# Designing a minibinder against a cyanovirin-N domain protein

The target was the cyanovirin-N domain-containing protein of Ceratobasidium theobromae.

Target sequence: MSFSRTSRNISLNGSTLRAECQRRDGSWGSWSEINTNNFLGNIDGEFQWGDANWTLTARSPSLSGSVLTATLQRRDQSWAPPTSIDLDENIANIDGTLTYQVSLQYDWRKV

Starting binder sequence: DRMDRLGQQLLNLILEFKADPAAMSSVKKARMRRLFRRLRRHIRAGGSSPEERRFYRYSRRTMKEL

All structures and binding effects here were computed, not measured, and may be mistaken.

## Helix 1 and the arginines of helix 2

Trial 1 changed the binder's Arg5 to Ser and Leu15 to Trp, both in helix 1. Of the variant and the template (the best design so far), the template was the better predicted binder. Arg5 had lain against target Gln48 and Gly50 and formed a salt bridge with Asp51; serine offered only a hydrogen bond to Gln48. Trp15 met target Tyr106 as leucine had, so its bulk found no new partner.

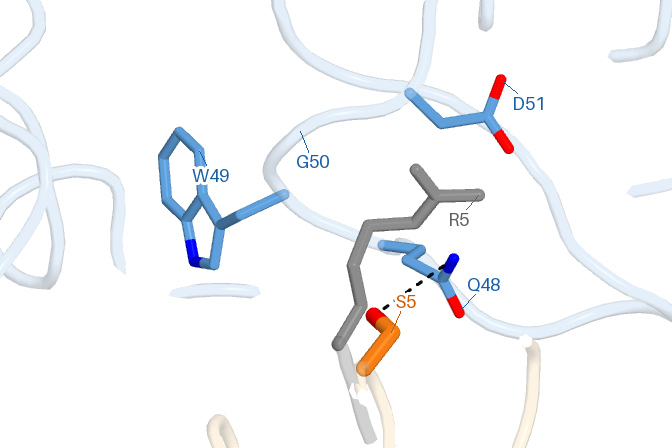
Arg5 to Ser near target Gln48 and Asp51, with the old side chain gray, the new one orange and target residues blue. These views use one predicted model apiece and draw its polar contacts as dashes; the text counts only contacts that most of the models share.

Trial 2 combined Arg31 to Leu in helix 2 with Glu52 to Lys and Tyr58 to His in helix 3. With these included, the binder was expected to underperform the template badly. Arg31 had formed salt bridges with target Glu46 and Glu89 and hydrogen-bonded to the Phe47 backbone. Leucine, which can do neither, rested against target Val67, and the binder shifted. The other two positions kept their partners, making Arg31 the likeliest cause.

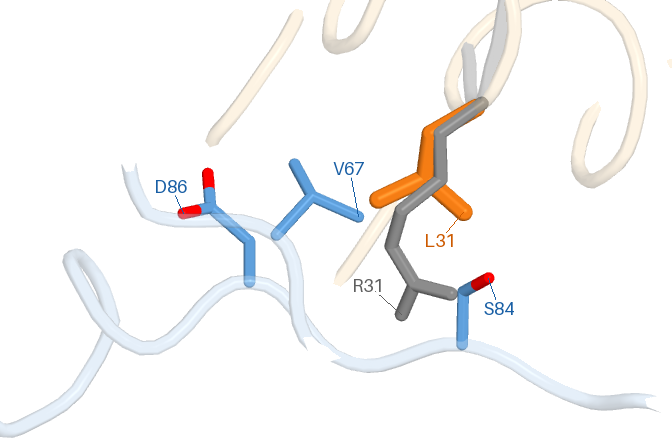
Arg31 to Leu near target Val67, Ser84 and Asp86, with the old binder laid onto the new pose.

Trial 3 made Met3 to Ser in helix 1, and Arg34 to His and Arg38 to Tyr in helix 2. The variant came out far behind the template in prediction. It could not be placed reliably, leaving only the old contacts as clues. Met3 had touched target Trp108, Arg34 had paired with Glu46, and Arg38 had hydrogen-bonded to the Ile43 and Asp44 backbone. Removing two positive charges beside acidic residues was plausibly costly.

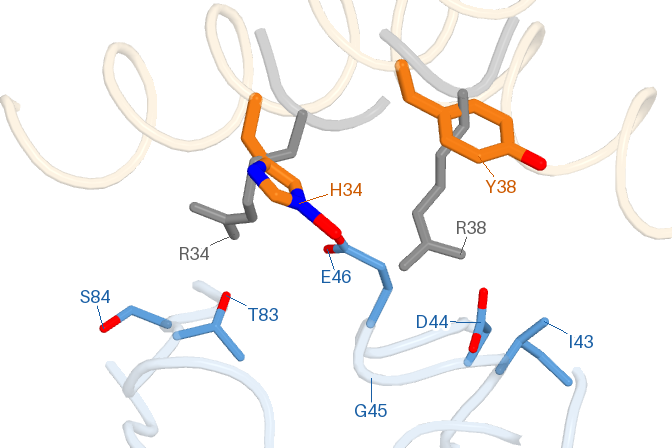
Arg38 to Tyr and Arg34 to His near target Ile43, Asp44, Glu46 and Ser84.

Trial 4 made Asp4 to Tyr and Asn12 to Ser in helix 1, with Arg34 to Asn. The predicted change in binding was a large decrease. Again, no dependable pose emerged. Asp4 had formed a salt bridge with target Arg109, and Asn12 a hydrogen bond with Ser103. Neutral replacements at 4 and 34 gave up two charge pairs, though their separate costs remained unknown.

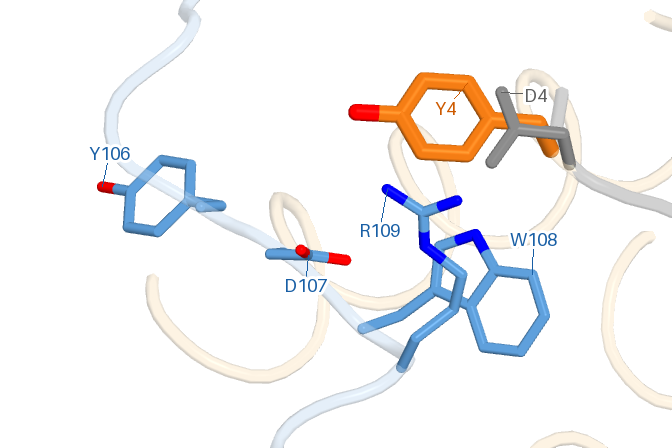
Asp4 to Tyr near target Trp108 and Arg109.

## The rim of the interface

Trial 5 made Arg5 to Asn and Gly7 to Asn in helix 1, and Lys28 to Arg in helix 2. With these in place, the binder was predicted to bind better, and it became the template. Asn5 traded the salt bridge to target Asp51 for a hydrogen bond to the Trp49 backbone. Asn7 lay against target Trp108, which glycine had only grazed. Lys28 had simply touched target Asp86; arginine's broad charged tip formed a salt bridge there, hydrogen-bonded to the Asp88 backbone and reached Glu89. Any of the three could have helped.

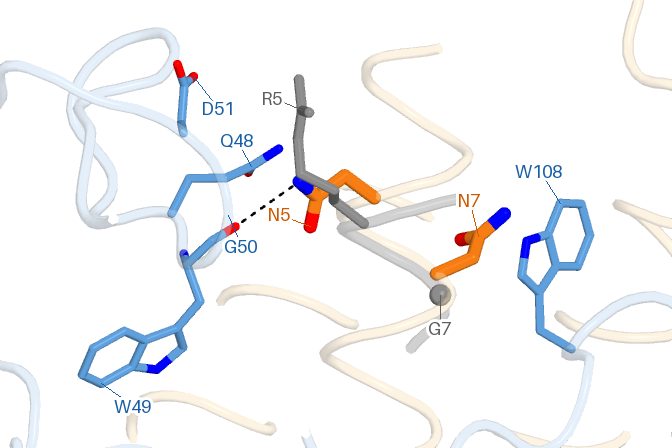
Arg5 to Asn and Gly7 to Asn near target Gln48, Trp49, Asp51 and Trp108.

Trial 6 paired Glu16 to Lys in helix 1 with Arg28 to Asn. Neither variant nor template was clearly the better predicted binder, so the template stayed. Asn28 lost most of arginine's hold on target Asp86, Asp88 and Glu89. However, Lys16 reached target Glu89 and Asn90, where glutamate had made no steady contact, perhaps offsetting the loss.

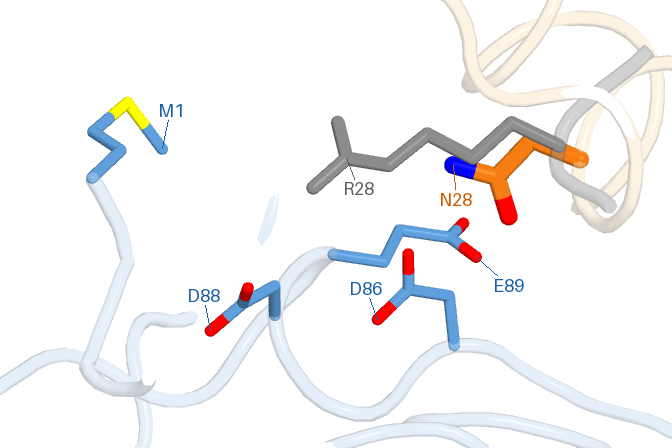
Arg28 to Asn near target Asp86, Asp88 and Glu89.

Trial 7 changed Asp4 to Lys and Leu15 to His. Carrying both, the binder was expected to underperform the template. Lys4 still contacted target Trp108, but the charge reversal removed the salt bridge with Arg109. His15 stayed against target Tyr106, although a polar ring may have suited it less than leucine.

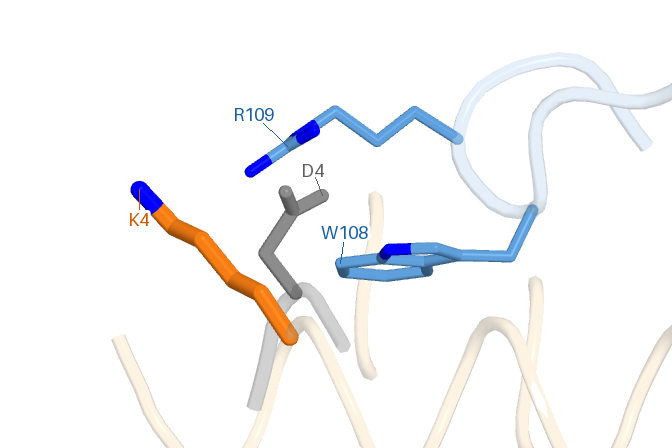
Asp4 to Lys near target Trp108 and Arg109.

Trial 8 made Asn5 to Ile and Arg38 to His. This variant fell behind the template in prediction. Isoleucine, with no polar side chain, lost the hydrogen bond to target Trp49. His38 exchanged the salt bridge to target Asp44 for a hydrogen bond to Glu46. Binder Arg31 also lost its bonds to target Glu46 and Phe47, so part of the cost may have been indirect.

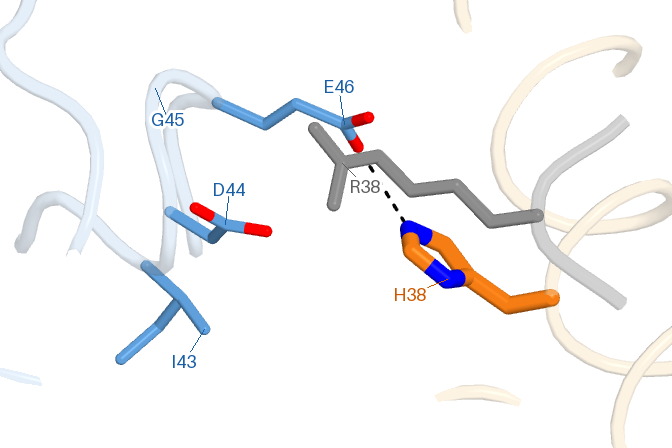
Arg38 to His near target Asp44 and Glu46.

## The nonpolar contacts

Trial 9 made Asp4 to Gln, Val27 to Lys in helix 2, and Tyr58 to Phe. Predicted binding dropped sharply. The variant had no trustworthy placement. Val27 had sat against target Val67 and Ser84, a spot that a long, charged lysine may have fitted poorly. Gln4 also lacked the charge to pair with target Arg109, while Phe58 retained the ring that had met Val111.

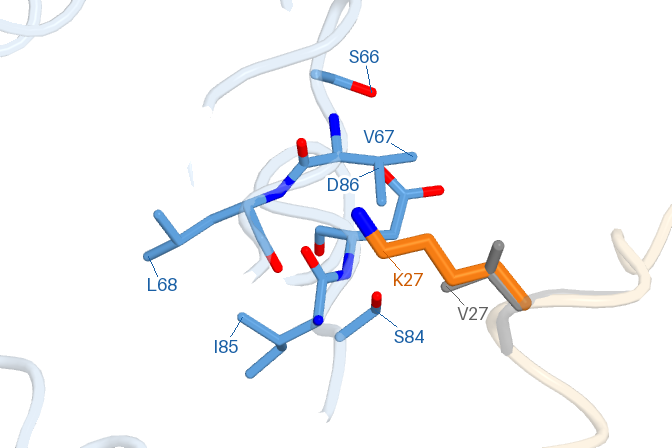
Val27 to Lys near target Val67 and Ser84, with the variant laid onto the earlier pose.

Trial 10 made Gln8 to Asn and Leu11 to Tyr in helix 1, with Val27 to Arg. With these in place, the binder was predicted to bind far worse. The shorter Asn8 hydrogen-bonded to the backbone of target Trp108 instead of Tyr106. Tyr11 kept leucine's contacts with target Tyr106, Trp108 and Val111 and added Asp107. Arg27 left target Val67 and Ser84 for Thr83, and nearby binder Arg28 and Arg31 each lost a contact, again casting suspicion on position 27.

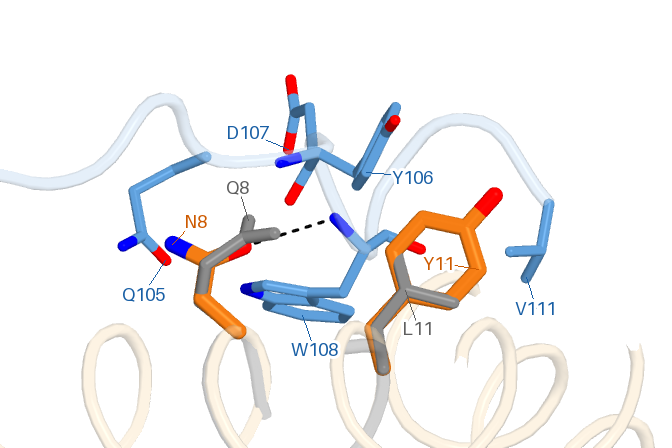
Leu11 to Tyr and Gln8 to Asn near target Tyr106, Trp108 and Val111, with the old binder laid onto the new pose.

Trial 11 made Arg2 to Gly in the opening loop, with Gln9 to Met and Leu15 to Ala in helix 1. The template was by far the better predicted binder. The variant's position was uncertain. Arg2 had touched target Ile43 and Arg75, Gln9 had hydrogen-bonded to the Trp49 backbone, and Leu15 had covered Tyr106. Methionine's side chain could not supply that bond, and the two small residues offered little surface.

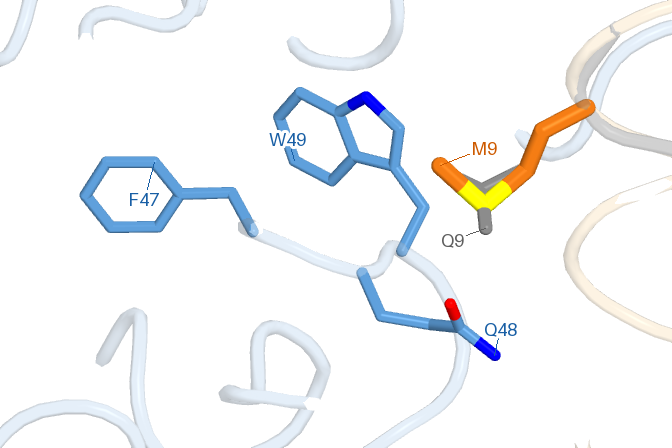
Gln9 to Met near target Gln48 and Trp49, with the variant laid onto the earlier pose.

Trial 12 paired Arg38 to Gln with Phe55 to Met in helix 3. The variant was expected to track the template closely and was not kept. Gln38 lost the salt bridge to target Asp44 but hydrogen-bonded to the Ile43 backbone. Met55, still nonpolar, preserved the contacts with target Trp108 and Val111. A charge at 38 therefore seemed dispensable.

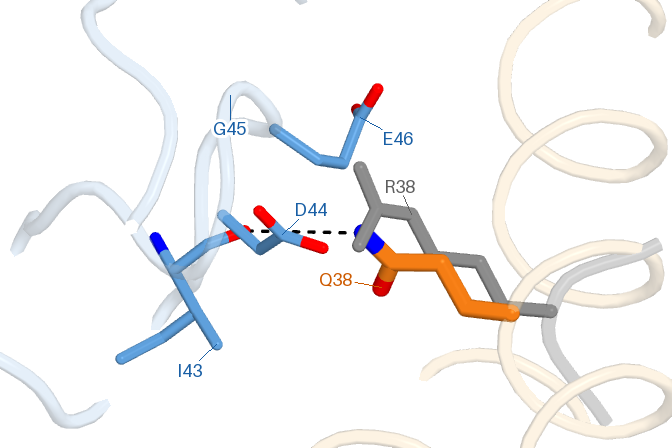
Arg38 to Gln near target Ile43 and Asp44.

## Around target Glu46, Trp49 and Trp108

Trial 13 made Arg2 to Tyr, Leu11 to Val and Arg31 to Met. The variant finished far behind the template in prediction. Tyr2 kept contact with target Ile43, but the smaller Val11 lost Tyr106 and Val111, holding only Trp108. Met31 had much of arginine's length without its charge, and the salt bridges to target Glu46 and Glu89 disappeared.

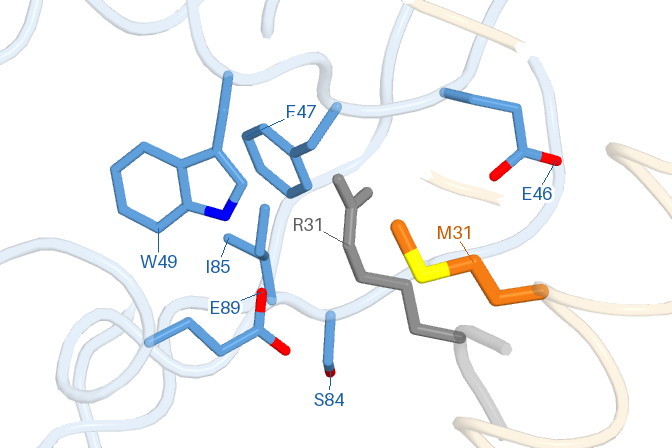
Arg31 to Met near target Glu46, Phe47 and Glu89.

Trial 14 made Asn7 to Lys, Asn12 to Ala and Arg31 to Trp. The computed effect was a steep decrease in binding. Lys7 still met target Trp108, and Ala12 gave up only faint contacts. Trp31 found no steady partner, and the binder shifted, pointing once more to the missing arginine.

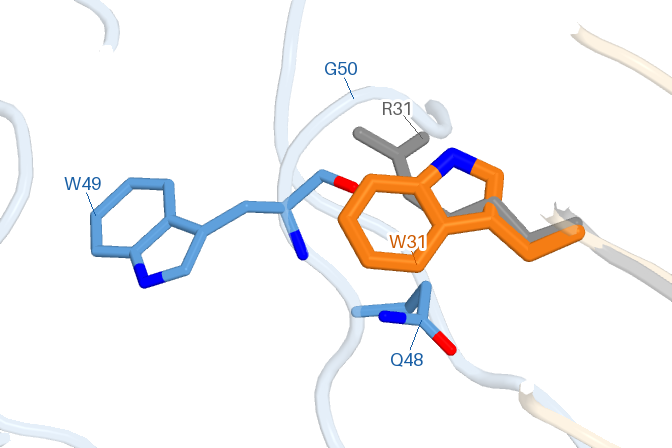
Arg31 to Trp with target Gln48, Trp49 and Gly50, the old binder laid onto the new pose.

Trial 15 paired Gln9 to Asn with His42 to Tyr in helix 2. With both in place, the binder was predicted to bind better, and it became the template. The shorter amide at 9 left target Gln48 but kept its hydrogen bond to the Trp49 backbone. Position 42 made no steady contact either way. Binder Glu51 gained a salt bridge to target Arg109 and contact with Trp108, but the mutated residues' own contacts did not explain the gain.

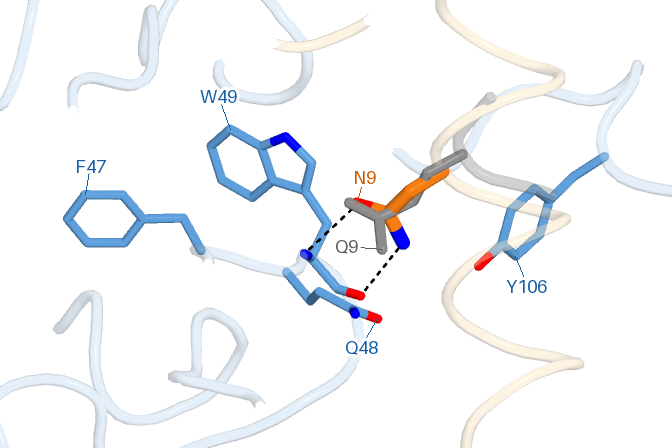
Gln9 to Asn near target Gln48 and Trp49.

Trial 16 made Asp1 to Ser in the opening loop, Leu11 to Phe, and Met63 to Leu in helix 3. The variant was the better predicted binder and replaced the template. In that template, Leu11 had touched only target Trp108 and Val111; the phenylalanine ring also reached Tyr106 and Asp107. Positions 1 and 63 made no steady target contacts, so Phe11 was the likeliest contributor, though it was never tested alone.

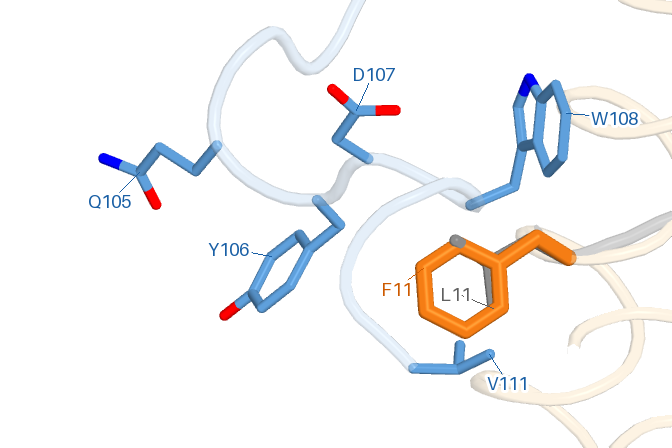
Leu11 to Phe near target Tyr106, Asp107, Trp108 and Val111.

## What the target wants

The best design carried the mutations of trials 5, 15 and 16. It was predicted to bind far better than the start, with a confidently modelled interface.

Final binder sequence: SRMDNLNQNLFNLILEFKADPAAMSSVRKARMRRLFRRLRRYIRAGGSSPEERRFYRYSRRTLKEL

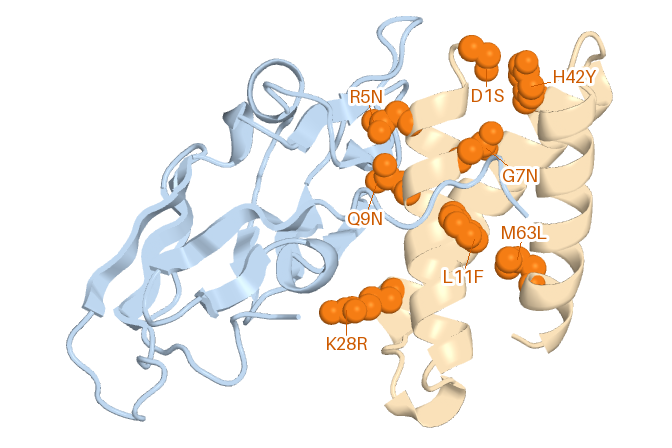
The final complex, with the target pale blue, the binder pale orange and side chains that differ from the start as orange spheres.

The predictions favored positive charge on helix 2, facing the target's acidic residues. Binder Arg31 paired with target Glu46 and Glu89, and Arg34 with Glu46; every variant lacking either fared far worse. Arginines at 28 and 38 appeared more replaceable.

They also favored nonpolar cover for target Tyr106, Trp108 and Val111, supplied by binder Phe11, Leu15, Phe55 and Tyr58. Tyrosine at 11 made the same contacts as phenylalanine, so its companion mutations may have caused that variant's poor showing. Around this patch, the preferred designs had acidic binder residues at 4 and 51 for target Arg109, and short amides at 5 and 9 for the Trp49 backbone.

The changes to avoid were uncharged residues at binder positions 31 and 34, long charged ones at 27, loss of the acid at 4, and smaller side chains at 11 or 15. Because mutations always came in groups, each of these preferences remained an inference.